Minibinder mutations against an AA1-like domain-containing protein

The target was an AA1-like domain-containing protein from Dothideomycetes.

Target sequence: MHYLTFTALLLPALSFASPLTARQNPACTPTSYDITDYVYTETTDTANPDADSAHINFSFSSHFVVGAPVVDPAQGSVSCDANSSDGSGGSVPNENECSSGRRNFYFALRGPQERADFQLIHSWQCEGHEWMSSTPHRVDPLNCSDSTEGTVTTRTCTGGPDTFAPQNVRQICSTPTCP

Starting binder: NLDVELSEAQERFIAAAAQWARIYKAKDPGEPLDDIIEFVFGANKLRLKNPPPFSLEEKKAAKAKIKAKVQ

Modelled complex:
């Protein structure tokens, strides 16, 4: 007489989450990032190439679990503007501070400026400690249009909204070995 | 010699970043070295009061040098 009551509940594999490095703290890690309102504008003038210009504009925001013990200006949104300088031939700077300051959020180009391929550097406070992420992200697809007036062509590309995960999240200290 | 001073500042940045990357790699040997280098490069740019600028191509070369020093 055999009672074989096999309730085939596969236990969810209890992740023995291998002890992740000490840098893992879910409440101190953003759950997601948003880039919104991405615009790239490029103006070229075949009659006056020295007047060429380009602009990158977008908004960035970070999200954490509700009640996370975080101090991060980017939770409220950050505006980013990167503009070519006069006489640069339309070259946008490689590294660009955003409205909350480079100590909170800045971005760098990963390739040609029109590709919207960025390295995003985000730093925040959590539980009295400083944290940082370094996240590669490309805004894709882009919708581009050209408008020509005389010798001047303006190309405008728009993209987003994009939602994506942070990468390379670690607590940072004045030394490589955090207490 | 401003070009020499900039190049020396970039090499000091690279040497420091390699030191940090080596320590992080030793603590976390399963972490991809390229991810460690991306983190350290960004973190050291945040820490320094006046970090040296890098062009796109100089940045690629700097990260390759950091990787070579750690391996």
């Amino acid at each position: 007489m055999h009672y074989l009551t096999f309730t085939a509940l596969l236990l969810p594999a209890l992740s023995f989450a291998s002890p992740l490095t000490a840098r893992q703290n879910p409440a101190c890690t953003p759950t997601s990032y948003d880039i919104t309102d991405y615009v790239y504008t490029e103006t070229t003038d075949t009659a006056n190439p020295d007047a060429d210009s380009a602009h990158i504009n977008f908004s960035f925001s970070s999200h954490f679990v509700v009640g996370a013990p975080v101090v991060d200006p980017a939770q409220g949104s950050v505006s980013c503007d990167a503009n070519s300088s006069d006489g640069s031939g339309g070259s946008v700077p490689n590294e660009n501070e955003c409205s909350s300051g480079r100590r909170n959020f800045y971005f760098a180009l990963r390739g040609p400026q029109e590709r919207a391929d960025f390295q995003l550097i985000h730093s925040w406070q959590c539980e009295g400690h400083e944290w940082m992420s370094s996240t590669p992200h490309r805004v894709d697809p882009l919708n581009c249009s050209d408008s020509t007036e005389g010798t001047v062509t303006t190309r405008t590309c728009t993209g987003g909204p994009d939602t994506f995960a942070p990468q390379n999240v670690r607590q940072i200290c004045s030394t490589p070995t955090c207490p | 010699n401003l070009d020499v001073e900039l190049s020396e500042a970039q090499e000091r940045f690279i040497a420091a970043a390699a030191q940090w990357a080596r320590i992080y790699k030793a603590k976390d040997p399963g972490e991809p070295l390229d991810d460690i280098i991306e983190f350290v490069f960004g973190a050291n740019k945040l820490r320094l009061k006046n970090p040296p600028p890098f062009s796109l191509e100089e940045k690629k070369a700097a990260k390759a040098k950091i990787k070579a020093k750690v391996q």

Nothing was measured at the bench; every structure and outcome here was a computed prediction.

The first candidate combined D28S, F39Y and L56I. Binder Asp28 had formed a salt bridge with target Arg170 and touched Thr21, Phe39 had packed against target Met132, Asn168, Arg170 and Ile172, and Leu56 against target Arg110 and Gly111. The predicted binding was weaker, so the starting design remained the parent. Ser28 lost its contacts, Tyr39 traded Asn168 and Ile172 for a hydrogen bond to the target's Gln171 backbone, and Ile56 shifted from Arg110 to Leu109. Any of these could have contributed.

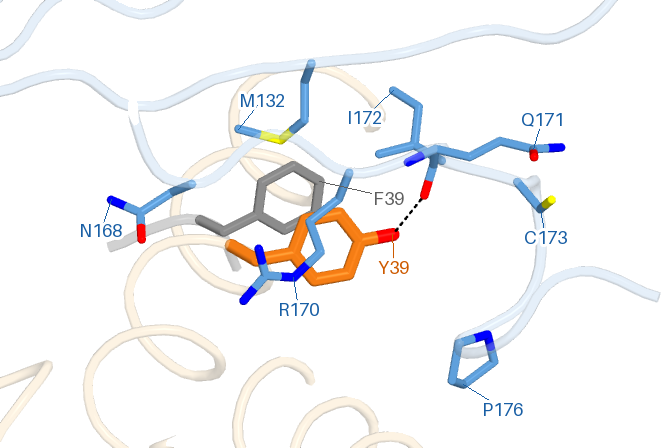
F39Y near target Met132, Arg170 and Gln171, with the old side chain gray, the new one orange and target residues blue. The close-ups each come from a single predicted structure, whose polar contacts are dashed; the description keeps to bonds found in a majority of the models.

F39M alone replaced that same ring in binder helix 2. Adding it was expected to weaken binding, and the parent stayed. Met39 kept target Met132 and Arg170 but missed Asn168 and Ile172, and the binder's Asp28 salt bridge disappeared. A flexible chain probably covered this patch less well than a flat ring.

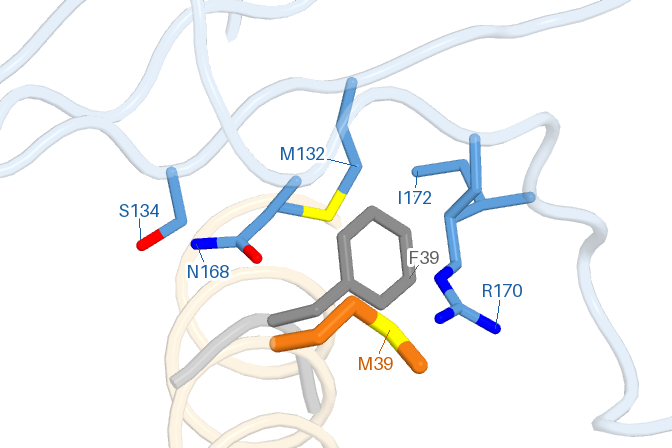
F39M near target Met132, Asn168, Arg170 and Ile172.

Next came F39L, R47M and K49L. Besides Phe39, these replaced binder Arg47, hydrogen-bonded to the target's Cys173 backbone, and Lys49, which had no steady contact. The parent was predicted to remain the better binder. Leu39, like methionine, held only target Met132 and Arg170, Met47 leaned on Ile172, and Leu49 grazed Arg102. Losing the ring was one plausible cause.

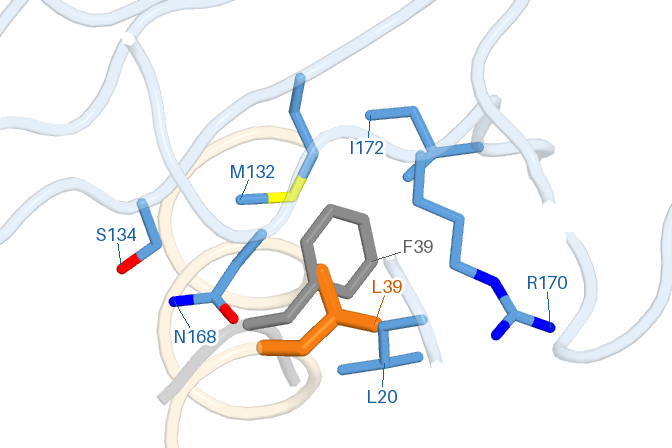
F39L near target Met132, Arg170 and Ile172.

E38D, N44V and K59Q were tried together. Binder Glu38 had brushed target Gln119, Ser134 and Asn168, Asn44 had no steady partner, and Lys59 had grazed target Asn94, Ala108 and Leu109. This set probably left the binder holding far less tightly, and was dropped. No reliable pose emerged, and the sparse original contacts did not explain why.

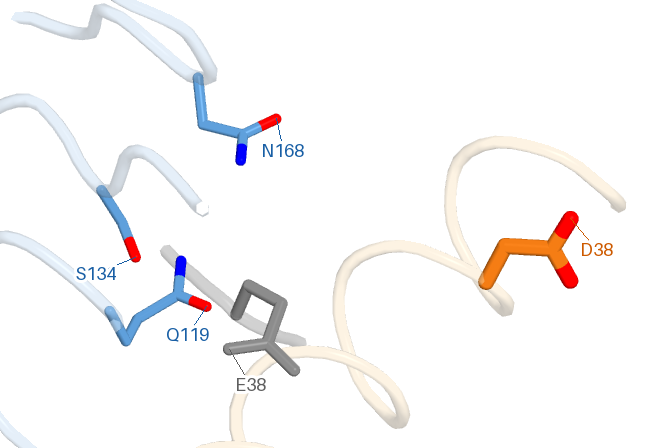
E38D, overlaid on the parent's pose, near target Gln119, Ser134 and Asn168.

D35S shortened a helix 2 residue that had rested against target Asn168. Adding it was expected to make binding much weaker, and it was discarded. The binder could not be placed confidently, suggesting that aspartate's charge or reach mattered more than its modest contact implied.

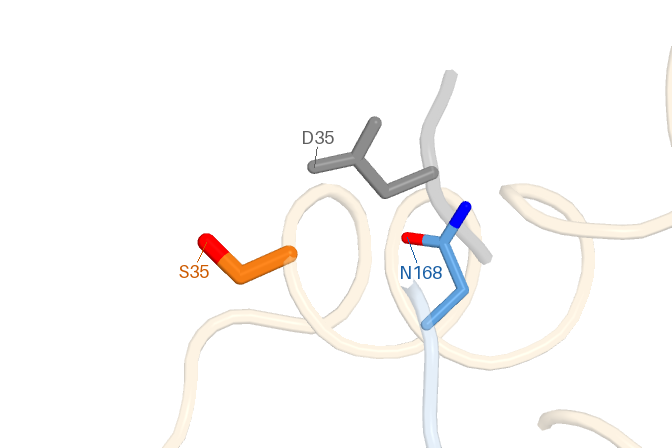
D35S, overlaid on the parent's pose, near target Asn168.

F39R, R47F and L56Q changed the binder's ring on target Met132, its hydrogen bond to target Cys173 and its leucine against target Arg110 and Gly111. In the prediction, the parent stayed far ahead. The pose was uncertain. Arginine beside target Arg170 might have been repelled, but that mutation was not isolated.

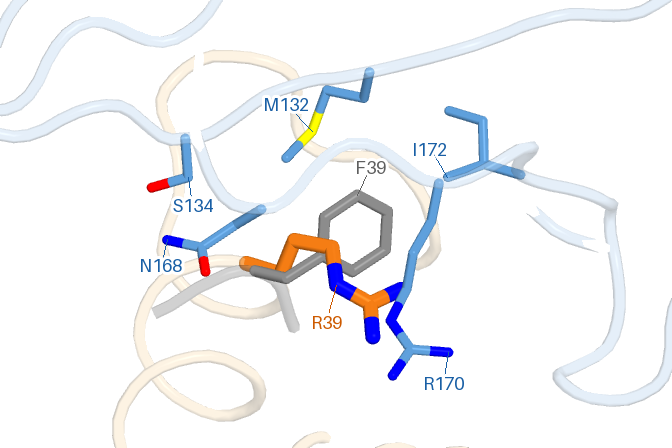
F39R, overlaid on the parent's pose, near target Met132 and Arg170.

E38Q, F39H and G42A altered binder Glu38 and Phe39 along with Gly42, which had lightly touched target Tyr106, Ile121 and Met132. The candidate probably bound far less tightly and was not kept. No dependable pose was found. A polar ring at 39 or crowding at 42 could have been responsible.

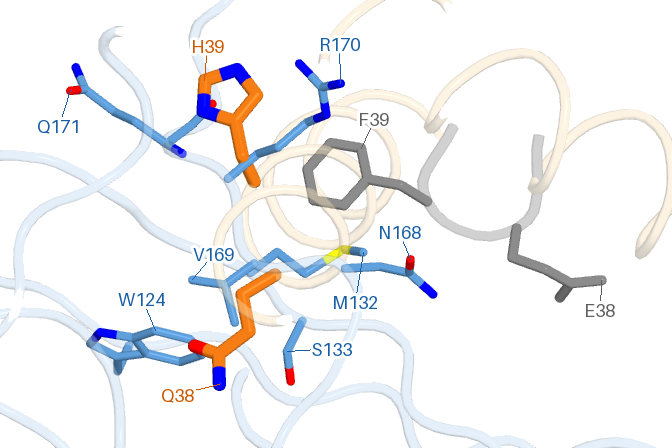
F39H and E38Q, overlaid on the parent's pose, near target Met132, Asn168 and Arg170.

F41Y added a hydroxyl to a helix 2 ring that had only grazed target Glu95. It was expected to tighten binding, and the candidate became the parent. Tyr41 hydrogen-bonded to Glu95, while binder Glu38 settled against target Gln119 and binder Leu48 gained a backbone hydrogen bond with target Arg102. A more polar ring probably suited the neighboring acid.

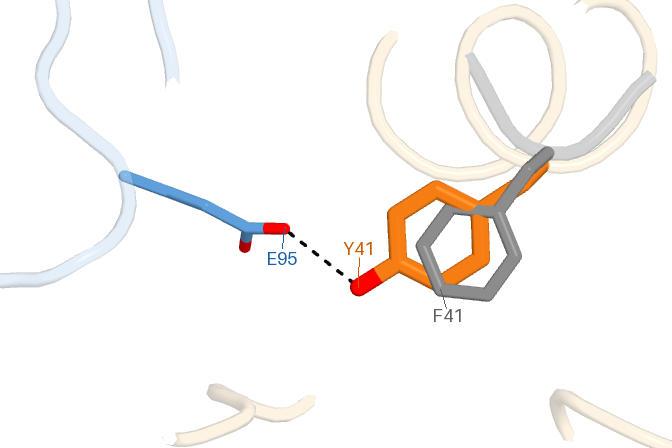
F41Y near target Glu95.

W20Q replaced a helix 1 tryptophan that had lain against target Ser174, Thr175 and Pro176. The parent was outperformed in the prediction, and the mutation was carried forward. Gln20 had no steady contact in this model, but binder Tyr24 left target Pro176 to hydrogen-bond with the Cys173 backbone, and binder Lys27 reached the target's Cys178 backbone. Removing bulk may have let the helix sit better against the target's tail.

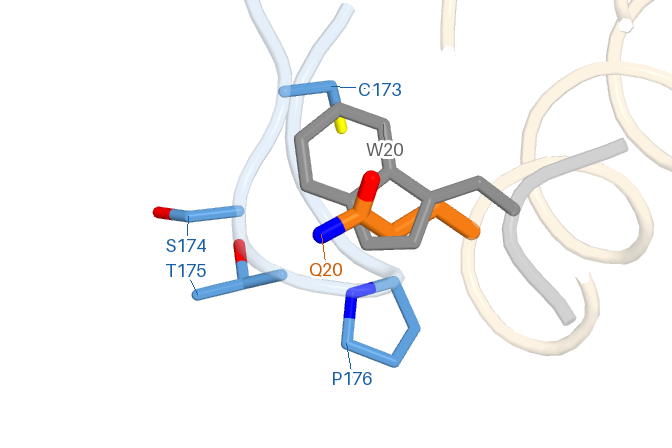
W20Q near target Cys173, Ser174, Thr175 and Pro176.

R22K changed a helix 1 residue with no steady target contact. The binder probably held about as tightly, so the parent stayed. Lys22 also found no partner, as might be expected of a charge-preserving swap away from the interface.

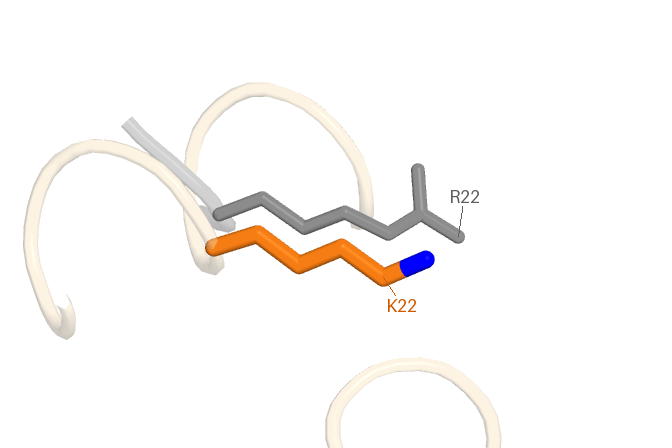
R22K, with no target residue close enough to draw.

E31I replaced a binder loop glutamate that, in the current parent, formed salt bridges with target Arg23 and Arg170. It was expected to make little difference to binding and was not adopted. Ile31 still packed against Arg170. The salt bridges apparently added little, perhaps because water competed for those charges.

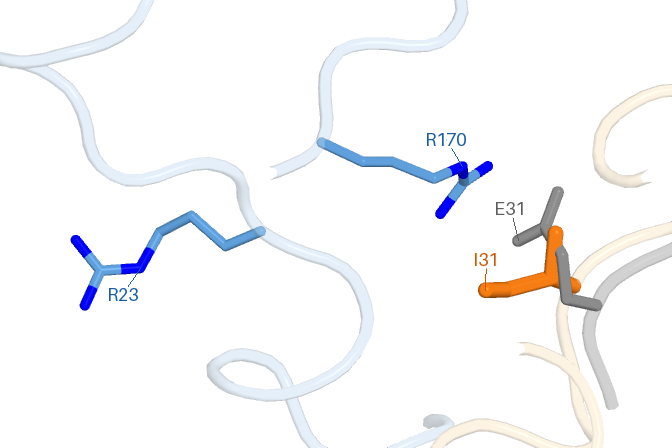
E31I near target Arg23 and Arg170.

G42N put a side chain on the binder glycine lying close to target Ile121 and Met132. The parent was predicted to remain much the better binder. Asn42 nevertheless hydrogen-bonded to target Tyr106 and Ser134 and packed against Ile121 and Met132, while binder Lys59 lost a hydrogen bond to the target's Leu109 backbone. The added contacts did not explain the outcome; crowding, or the cost of burying an amide, may have outweighed them.

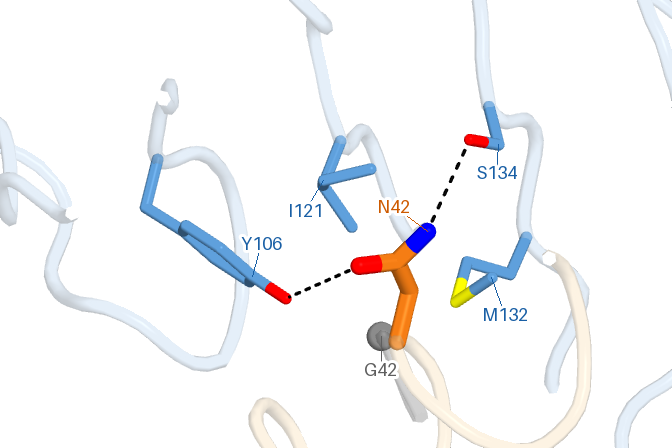
G42N near target Tyr106, Ile121, Met132 and Ser134.

A16L, E31A and K59Q came together. Binder Ala16 had no steady contact, Glu31 had paired with target Arg23 and Arg170, and Lys59 had bonded to the target's Leu109 backbone. The set probably made the binder hold more tightly, and this candidate became the parent. Leu16 made no contact and Ala31 only brushed Arg170, but Gln59 hydrogen-bonded to target Glu95 and binder Asp28 regained its Arg170 salt bridge. Those bonds may have helped, though no mutation could be credited alone, and K59Q had also appeared in a far weaker prediction.

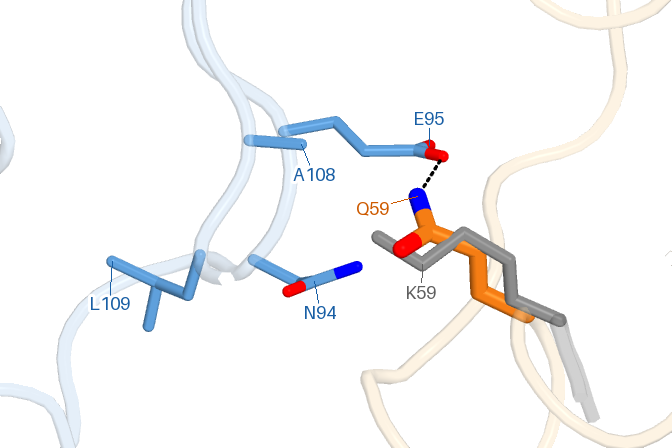
K59Q near target Asn94, Glu95 and Leu109.

D28N, L46F and P52K followed. Binder Asp28 had paired with target Arg170, Leu46 had nestled among target Arg103, Tyr106, Ser123 and Met132, and Pro52 had grazed target Glu95. Adding them was expected to weaken binding greatly, and they were dropped. The placement was unreliable, leaving a neutralized acid, an overfilled pocket and a loosened loop all as possible causes.

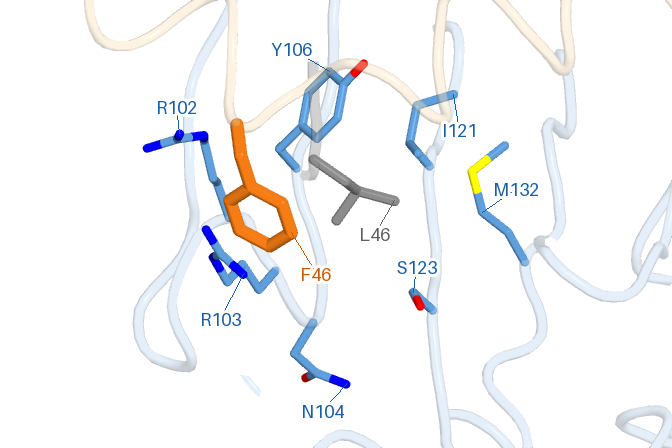
L46F, overlaid on the parent's pose, near target Arg103, Tyr106, Ser123 and Met132.

D28R, R47K and Q59R changed the binder's partners for target Arg170 and Glu95, along with Arg47, which by now contacted target Arg103, Glu130 and Ile172. The parent remained far ahead in predicted binding. Lys47 kept the Glu130 salt bridge and Arg59 bonded to the target's Leu109 backbone, but Arg28 sat close to Arg170 and binder Tyr24 lost target Cys173. Repulsion between the arginines was a likely contributor, though not tested alone.

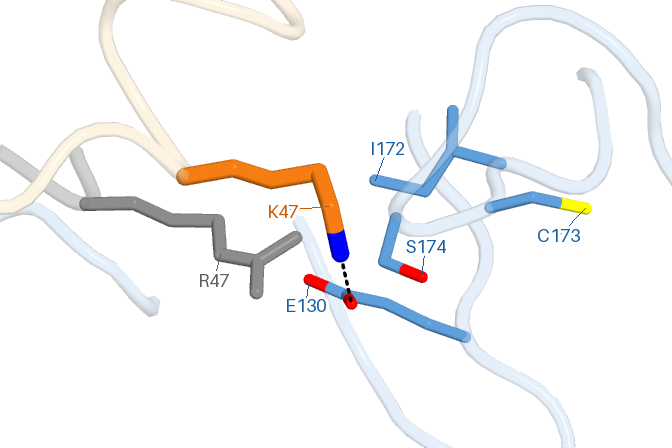
R47K near target Glu130, Ile172 and Ser174.

L56E put an acid in place of the helix 3 leucine resting on target Arg110 and Gly111. It probably left the binder holding less tightly, and the parent stayed. Glu56 hydrogen-bonded to the Gly111 backbone but lost Arg110 and formed no salt bridge. Leucine's nonpolar packing seemed to be worth more.

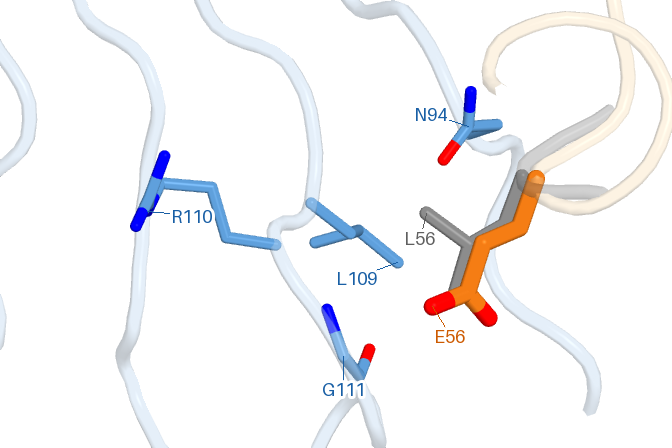
L56E near target Arg110 and Gly111.

Y41H replaced the binder tyrosine bonded to target Glu95. It was expected to leave binding about the same and was not adopted. His41 only brushed target Tyr106, and binder Gln59 moved from Glu95 to target Asn94 and the Leu109 backbone. The tyrosine's hydrogen bond thus seemed dispensable, with another polar ring serving about as well.

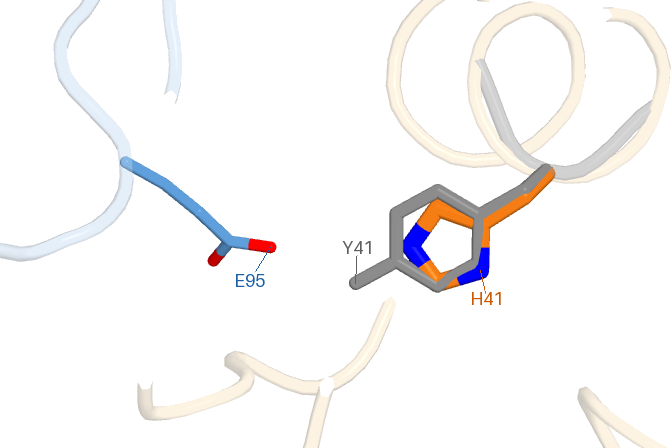
Y41H near target Glu95.

The best design carried A16L, W20Q, E31A, F41Y and K59Q. It had a confidently modelled interface and was predicted to bind far better than the start.

Final binder: NLDVELSEAQERFIALAAQQARIYKAKDPGAPLDDIIEFVYGANKLRLKNPPPFSLEEQKAAKAKIKAKVQ

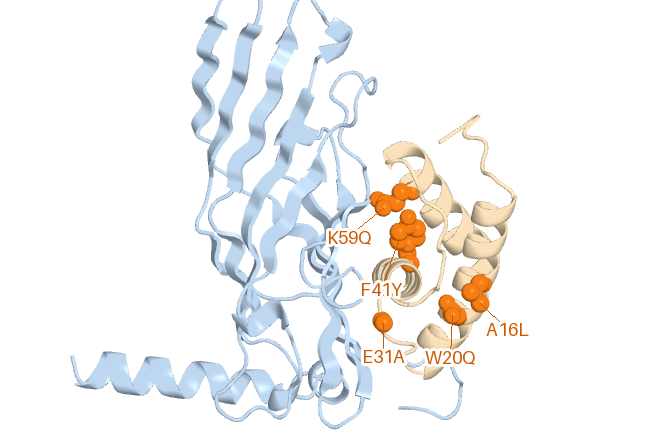
The final complex, with the target pale blue, the binder pale orange and mutated side chains as orange spheres.

The predictions favored an interface built around binder helix 2: phenylalanine at 39 across target Met132, Asn168, Arg170 and Ile172, aspartate at 35 beside target Asn168, glycine at 42, and tyrosine or histidine at 41 near target Glu95. Binder Lys45 paired with target Glu95, Leu46 packed against target Tyr106 and Met132, and Arg47 paired with target Glu130, though none was varied alone.

On the flanks, they favored leucine at binder 56 against target Arg110, and glutamine over tryptophan at 20, with binder Tyr24 and Lys27 bonding to the backbone of the target's tail. Asp28 opposite target Arg170 also looked worth keeping, on evidence from combined mutations, while binder positions 22 and 31 tolerated change. The predictions argued against replacing Phe39, shortening Asp35, giving 42 a side chain, putting an acid at 56 and, less certainly, placing positive charge beside target Arg170.